Reshaping a minibinder against a DUF559 domain-containing protein

The target was a DUF559 domain-containing protein from a Flavobacteriaceae bacterium.

Target sequence: MRNRSQLELKFILLWKEVEGQPLCEEHRFHEKRKWRFDFAHIEAKVAIEIEGGIWNQSRHTKAVGYIKDCEKYNTALFNGWAVIRLPSHWITEEVLLSVKKLIEERCQTSTQNTGQAP

Starting binder sequence: PTAEELEARIKSQKKYINGQLKYMNGLLEEDKLDGAEKANVRETIDALEQFLAIMDENAREWRAKIKAAQ

The two are predicted to dock like this:
């Protein structure tokens, strides 16, 4: 069982406070690889990854873990996912409201399926 | 947030997203992707460009809130 980090809990609580859309936790996006997004809105194809550190990050970009994450994120891109990566200091009301609005707008652009046009 | 904190955060976010956009456009220019992959990359580019526009709109709202609290 994967324990939620303190940062993931902070995101969840603030996402509820801004009345964000329901998100799928630990979403698998690849049939063969065990890659997961921390949170995902499947219809909008918006993923949210909580970064477990601050981007003071030259050391992290050289680790094997970062190489695997680059492959993961490239594959997500090739499958049409917009991946929003949030370091600790970006888990804030204004950032989450921007993500909420992105999801809203991407759902609205499916006008033939939802029946509403501007 | 203070005005200074807001502007620093916006600047950092835009730099990060613009870096992703540059990478994705580079992938399209290399023409090594199949048609479905190209369409998906273009859709992601559109989403991130939308996100940049949304951040600008929300920044205006937050700037107004900070000014009104003075």

Every structure and every effect on binding described here was predicted by computer, and none was measured.

Here's what Q50A/F51I did to this binder: it sharply lowered predicted affinity. On the binder's second helix, Gln50 had hydrogen-bonded to the target's Glu105, and Phe51 had rested against the target's Ile84, Ser98, Val99 and Leu102. The candidate could not be placed reliably on the target. Alanine cannot make that hydrogen bond, and isoleucine lacks the reach of a ring, so either replacement may have been responsible.

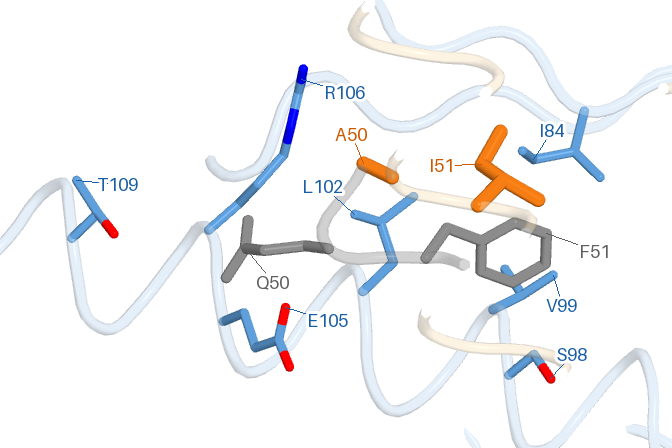
Q50A/F51I near target Ile84, Ser98, Val99, Leu102 and Glu105, with old side chains gray, new ones orange and target residues blue. Only one of the repeated predictions is pictured each time, with dashes for its possible hydrogen bonds; the discussion ignores those that don't recur across predictions.

The predicted effect of R9H/F51Y, judged against the working design, was a large reduction in binding. Arg9, on the binder's first helix, had formed a salt bridge with the target's Glu94, hydrogen-bonded to the His89 backbone and lain against Trp90 and Thr92. Histidine is shorter and mostly uncharged, while tyrosine at 51 would bring a hydroxyl into a largely oily patch. No dependable complex emerged to tell these possibilities apart.

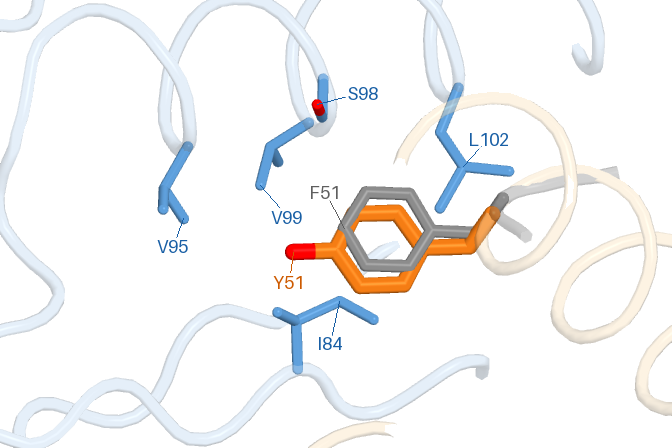
F51Y with target Ile84, Val95, Ser98, Val99 and Leu102.

With Q13G/A64E engineered in, the target was expected to find the binder a far looser partner. The binder's Gln13 had leaned on the target's Trp90, whereas Ala64 had made no lasting contact. The new binding position was uncertain. Glycine removes the side chain and can loosen a helix, which makes it a plausible cause, though the glutamate was never tested separately.

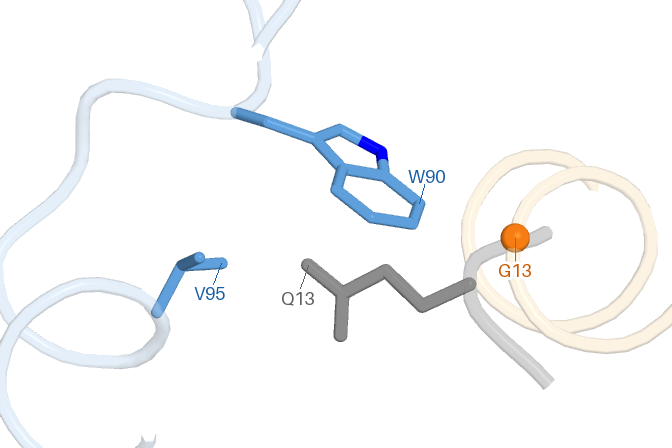
Q13G with target Trp90 and Val95.

Once W62K was made, the modelled binder gripped the target more loosely than the working design did. Trp62, late in the second helix, had covered the target's Glu93 and Glu94. You might expect lysine to suit those acids, but it found no steady partner. The binder's Leu6 also lost Glu94, and Arg9 came away from Trp90 and Thr92. I take this to mean that the broad ring helped seat both helices.

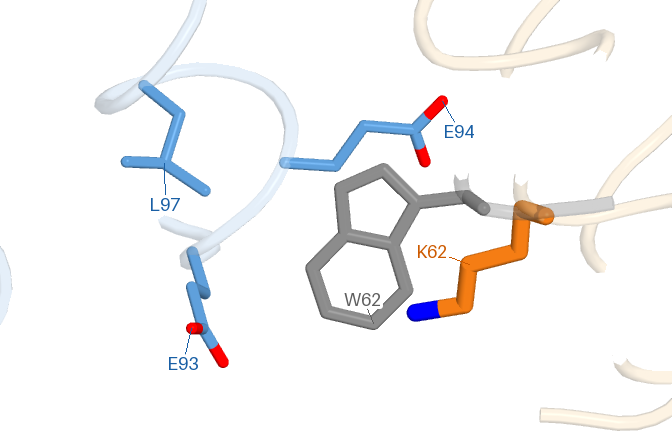
W62K with target Glu93, Glu94 and Leu97.

Our model estimated that V41F greatly diminished binding. The binder's Val41 had nestled against the target's Leu77 and Phe78, and with phenylalanine there, no trustworthy arrangement of the two proteins appeared. Both side chains are hydrophobic, so the likely trouble was size, with a ring crowding a space that suited valine.

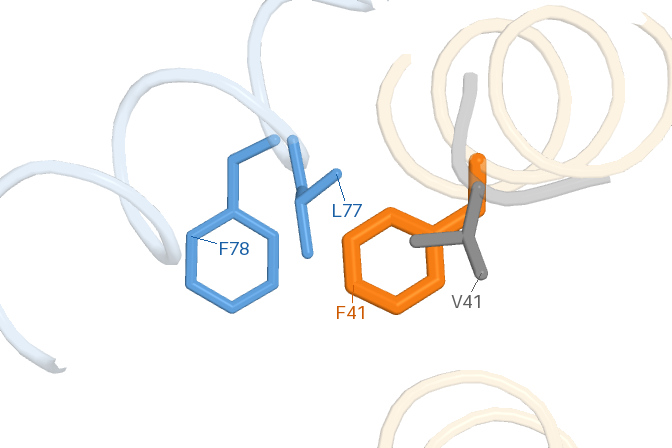
V41F with target Leu77 and Phe78.

With N58K/W62K, the forecast was that binding would be badly compromised. The binder's Asn58 had hydrogen-bonded to the target's Ser98, one helical turn from Trp62 and its contacts with Glu93 and Glu94. This candidate had no convincing placement. Since W62K alone had done less harm, the long, charged lysine at 58 probably added damage of its own.

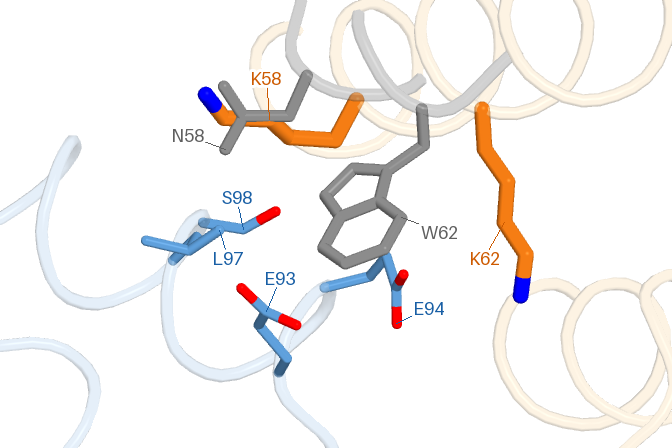
N58K/W62K with target Glu93, Glu94, Leu97 and Ser98.

What N40G did was raise predicted affinity. Asn40, early in the binder's second helix, had hydrogen-bonded to the backbone of the target's Phe78 and pressed against Phe78, Asn79 and Gly80. Glycine only grazed that stretch, but look at its neighbors. The binder's Glu37 now met Phe78, Glu43 met Gly80, and Val41 formed a hydrogen bond with Leu77, backbone to backbone. Removing the side chain apparently let the helix settle closer, which was worth more than the lost bond. This candidate became the working design.

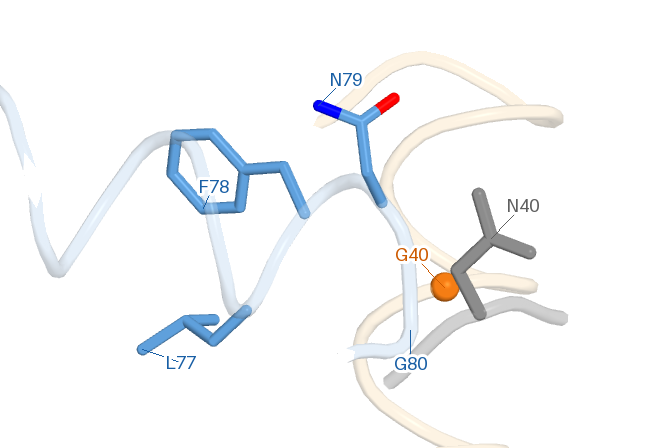
N40G with target Leu77, Phe78, Asn79 and Gly80.

Judged against that new working design, the computed effect of R9K/N58H was a steep reduction in binding. The binder's Arg9 had engaged the target's Trp90, Thr92 and Glu94, but lysine merely brushed Thr92 and made no salt bridge. His58 kept the hydrogen bond to Ser98 and lay against Leu97 and Ser98, but lost the bond Asn58 had been making to the Glu94 backbone. The binder's Leu6, Ser12 and Trp62 also let go of Glu94, Trp90 and Glu93, respectively. Charge alone seemed a poor substitute for arginine's reach and flat tip, though histidine may share the blame.

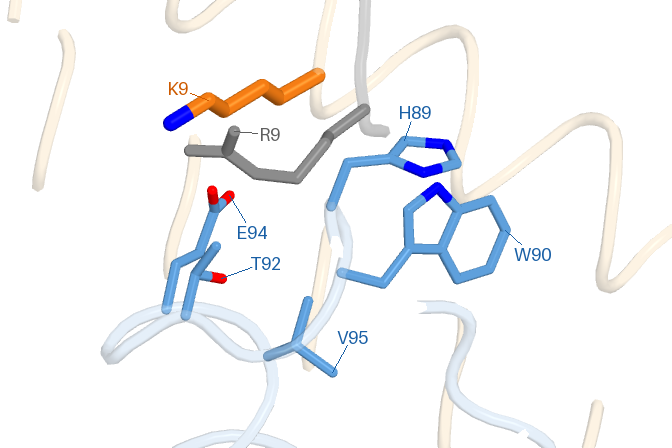
R9K with target His89, Trp90, Thr92, Glu94 and Val95.

Given Q20I/L48A, the target was predicted to find the binder a much looser partner. Gln20, on the binder's first helix, had touched the target's Ile67, while Leu48, on the second, had only skimmed Ala82 and Ile84. The candidate's position was unresolved, and such modest contacts do little to explain the loss. Leu48 may have supported the binder's own fold, but that is a guess.

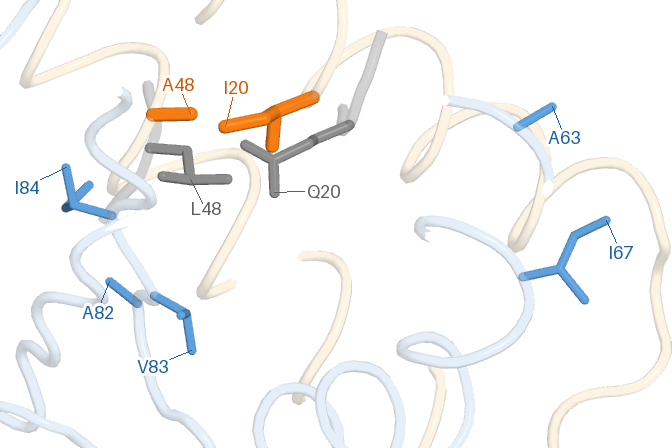
Q20I/L48A with target Ala63, Ile67, Ala82, Val83 and Ile84.

After K15Y/F51P, the binder was expected to hold the target far more loosely. Its Lys15 had no regular partner on the target, whereas Phe51 had occupied the patch formed by Ile84, Ser98, Val99 and Leu102. No credible complex was found. Proline both removes the aromatic ring and interrupts a helix's hydrogen bonding, so it is the likelier culprit of the pair.

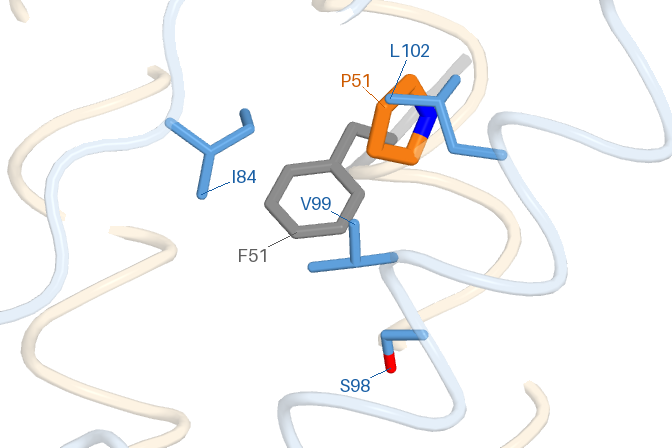
F51P laid onto the earlier design's pose, with target Ile84, Ser98, Val99 and Leu102.

The model estimated that T44V severely diminished binding. The binder's Thr44 had sat against the target's Leu77 and Trp81 and hydrogen-bonded to the backbone of both. With valine, the binder could not be positioned with any certainty. Notice that valine has nearly threonine's shape, with a methyl in place of the hydroxyl. That points to the hydroxyl as the essential part, satisfying target backbone groups that the binder would otherwise cover and leave unpaired.

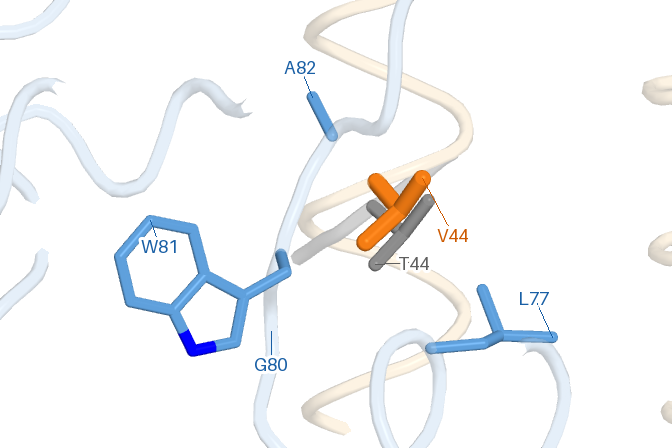
T44V with target Leu77, Gly80, Trp81 and Ala82.

Under Y23E/E43D, binding was predicted to be heavily compromised. The binder's Tyr23 had spread across the target's Ile67, Asn74 and Leu77 and hydrogen-bonded to Asn74, while glutamate there scarcely reached Lys68. Asp43 kept the salt bridge to the target's Arg106 but gave up Gly80. Hydrogen bonds also vanished from the binder's Val41 and Thr44 to the Leu77 backbone, and from Asn58 to the Glu94 backbone. Trading a ring for a charge on a partly hydrophobic surface probably hurt, although the shorter acid at 43 may have contributed.

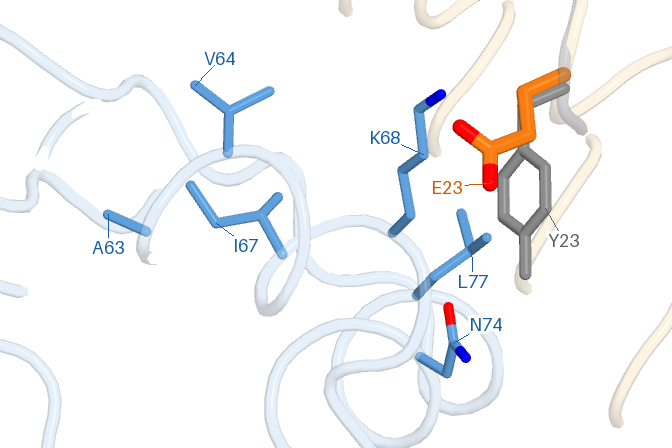
Y23E with target Ala63, Val64, Ile67, Lys68, Asn74 and Leu77.

Here's what Y16L/L33Y did: it left predicted affinity about the same. Leucine at binder position 16 lay against the target's Trp90, as tyrosine had. In the loop between the binder's helices, tyrosine took over Leu33's contact with the target's Phe78, and elsewhere Arg9 picked up Val95. Both sites seemed to accept either bulky side chain, unless opposing effects cancelled. The working design was kept without these replacements.

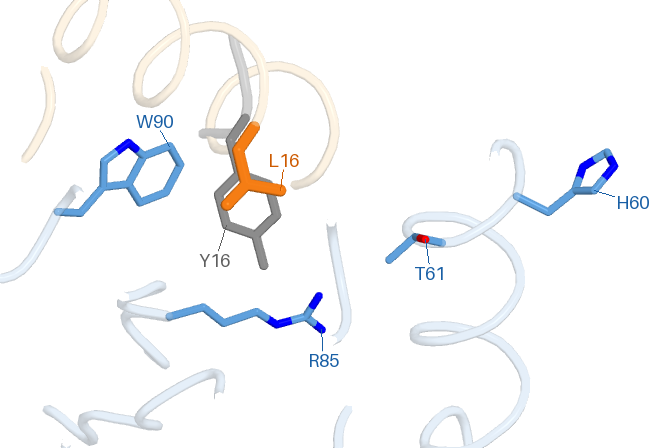
Y16L with target His60, Thr61, Arg85 and Trp90.

The effect of L6F/I54R on computed binding was a large reduction. The binder's Leu6 had rested on the target's Glu94, and Ile54 had fitted among Ser98, Lys101, Leu102 and Glu105. The candidate yielded no reliable bound structure. Arginine might have reached Glu105, but it would also bring positive charge beside Lys101 and give up a compact hydrophobic fit. The larger ring at position 6 could have interfered too.

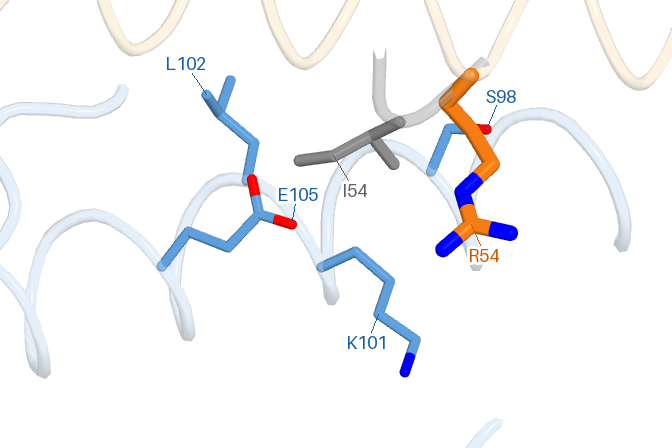
I54R with target Ser98, Lys101, Leu102 and Glu105.

With Q13E/F51Y built in, the target was expected to find this binder a much weaker partner, and its placement was doubtful. The binder's Gln13 had been touching the target's Trp90 and Val95, an unwelcoming spot for a negative charge. Tyrosine again added a hydroxyl where Phe51 had met Ile84, Ser98, Val99 and Leu102. Both candidates carrying F51Y thus fared poorly, but each had a second replacement at the interface, so the case against tyrosine remained circumstantial.

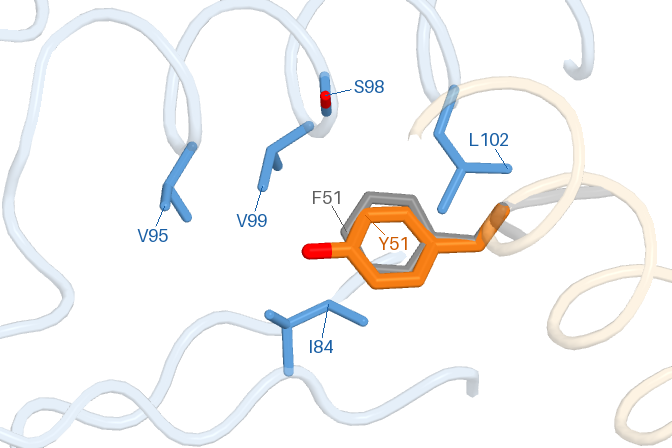
F51Y laid onto the earlier design's pose, with target Ile84, Val95, Ser98, Val99 and Leu102.

Once I10L/Q13M was made, the modelled binder gripped the target more tightly than the working design did. Binder position 10 made no sustained target contact before or after. Met13 lay against the target's Trp90 and Val95, as glutamine had. Nearby, the binder's Arg9 gained Val95, and Ser12 went from simply touching Trp90 to hydrogen-bonding with it. A flexible, nonpolar methionine plausibly suits that surface better than an amide, though Leu10 may have helped by adjusting the helix. Both replacements were carried forward.

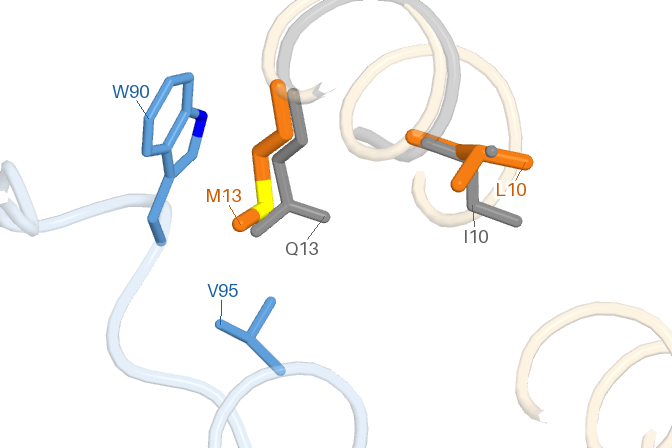
I10L/Q13M with target Trp90 and Val95.

That gave the best design overall, I10L/Q13M/N40G, with a confidently modelled interface and predicted binding far better than at the start.

Final binder sequence: PTAEELEARLKSMKKYINGQLKYMNGLLEEDKLDGAEKAGVRETIDALEQFLAIMDENAREWRAKIKAAQ

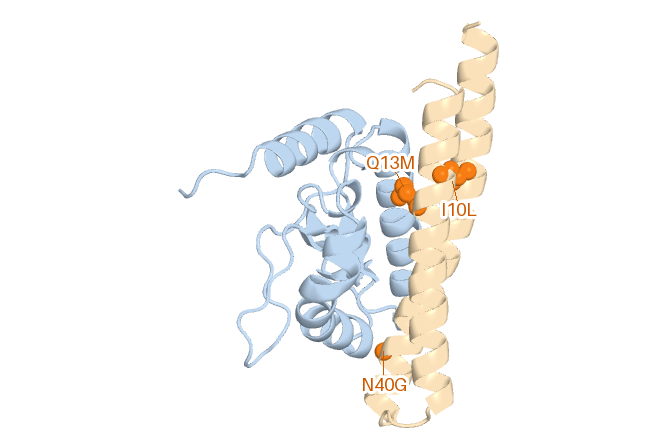
The whole final complex, with the target pale blue, the binder pale orange and side chains differing from the start as orange spheres.

So what does this target want? Around its Leu77 to Trp81, the predictions favored a close approach, with glycine at binder position 40, a compact valine at 41 and threonine's hydroxyl at 44. These had the clearest evidence, because each position was changed alone. Beside them, the favored design kept Tyr23 against the target's Asn74 and an acid at 43 facing Arg106.

Along the target's helix from Glu93 to Arg106, the predictions favored Phe51 and Ile54 for hydrophobic contact, Gln50 and Asn58 for hydrogen bonds, and the broad ring of Trp62. Near the target's Trp90, they favored arginine at 9, bridging to Glu94, and methionine at 13. Of these, only Trp62 was tested alone. Binder positions 16 and 33 appeared more forgiving.

The predictions argued against a ring at 41, losing the hydroxyl at 44, and putting lysine at 62 merely because acids lie opposite. More tentatively, they discouraged any departure from Phe51 or Arg9 that was tried, glycine at 13, and charged side chains at 13, 23, 54 or 58.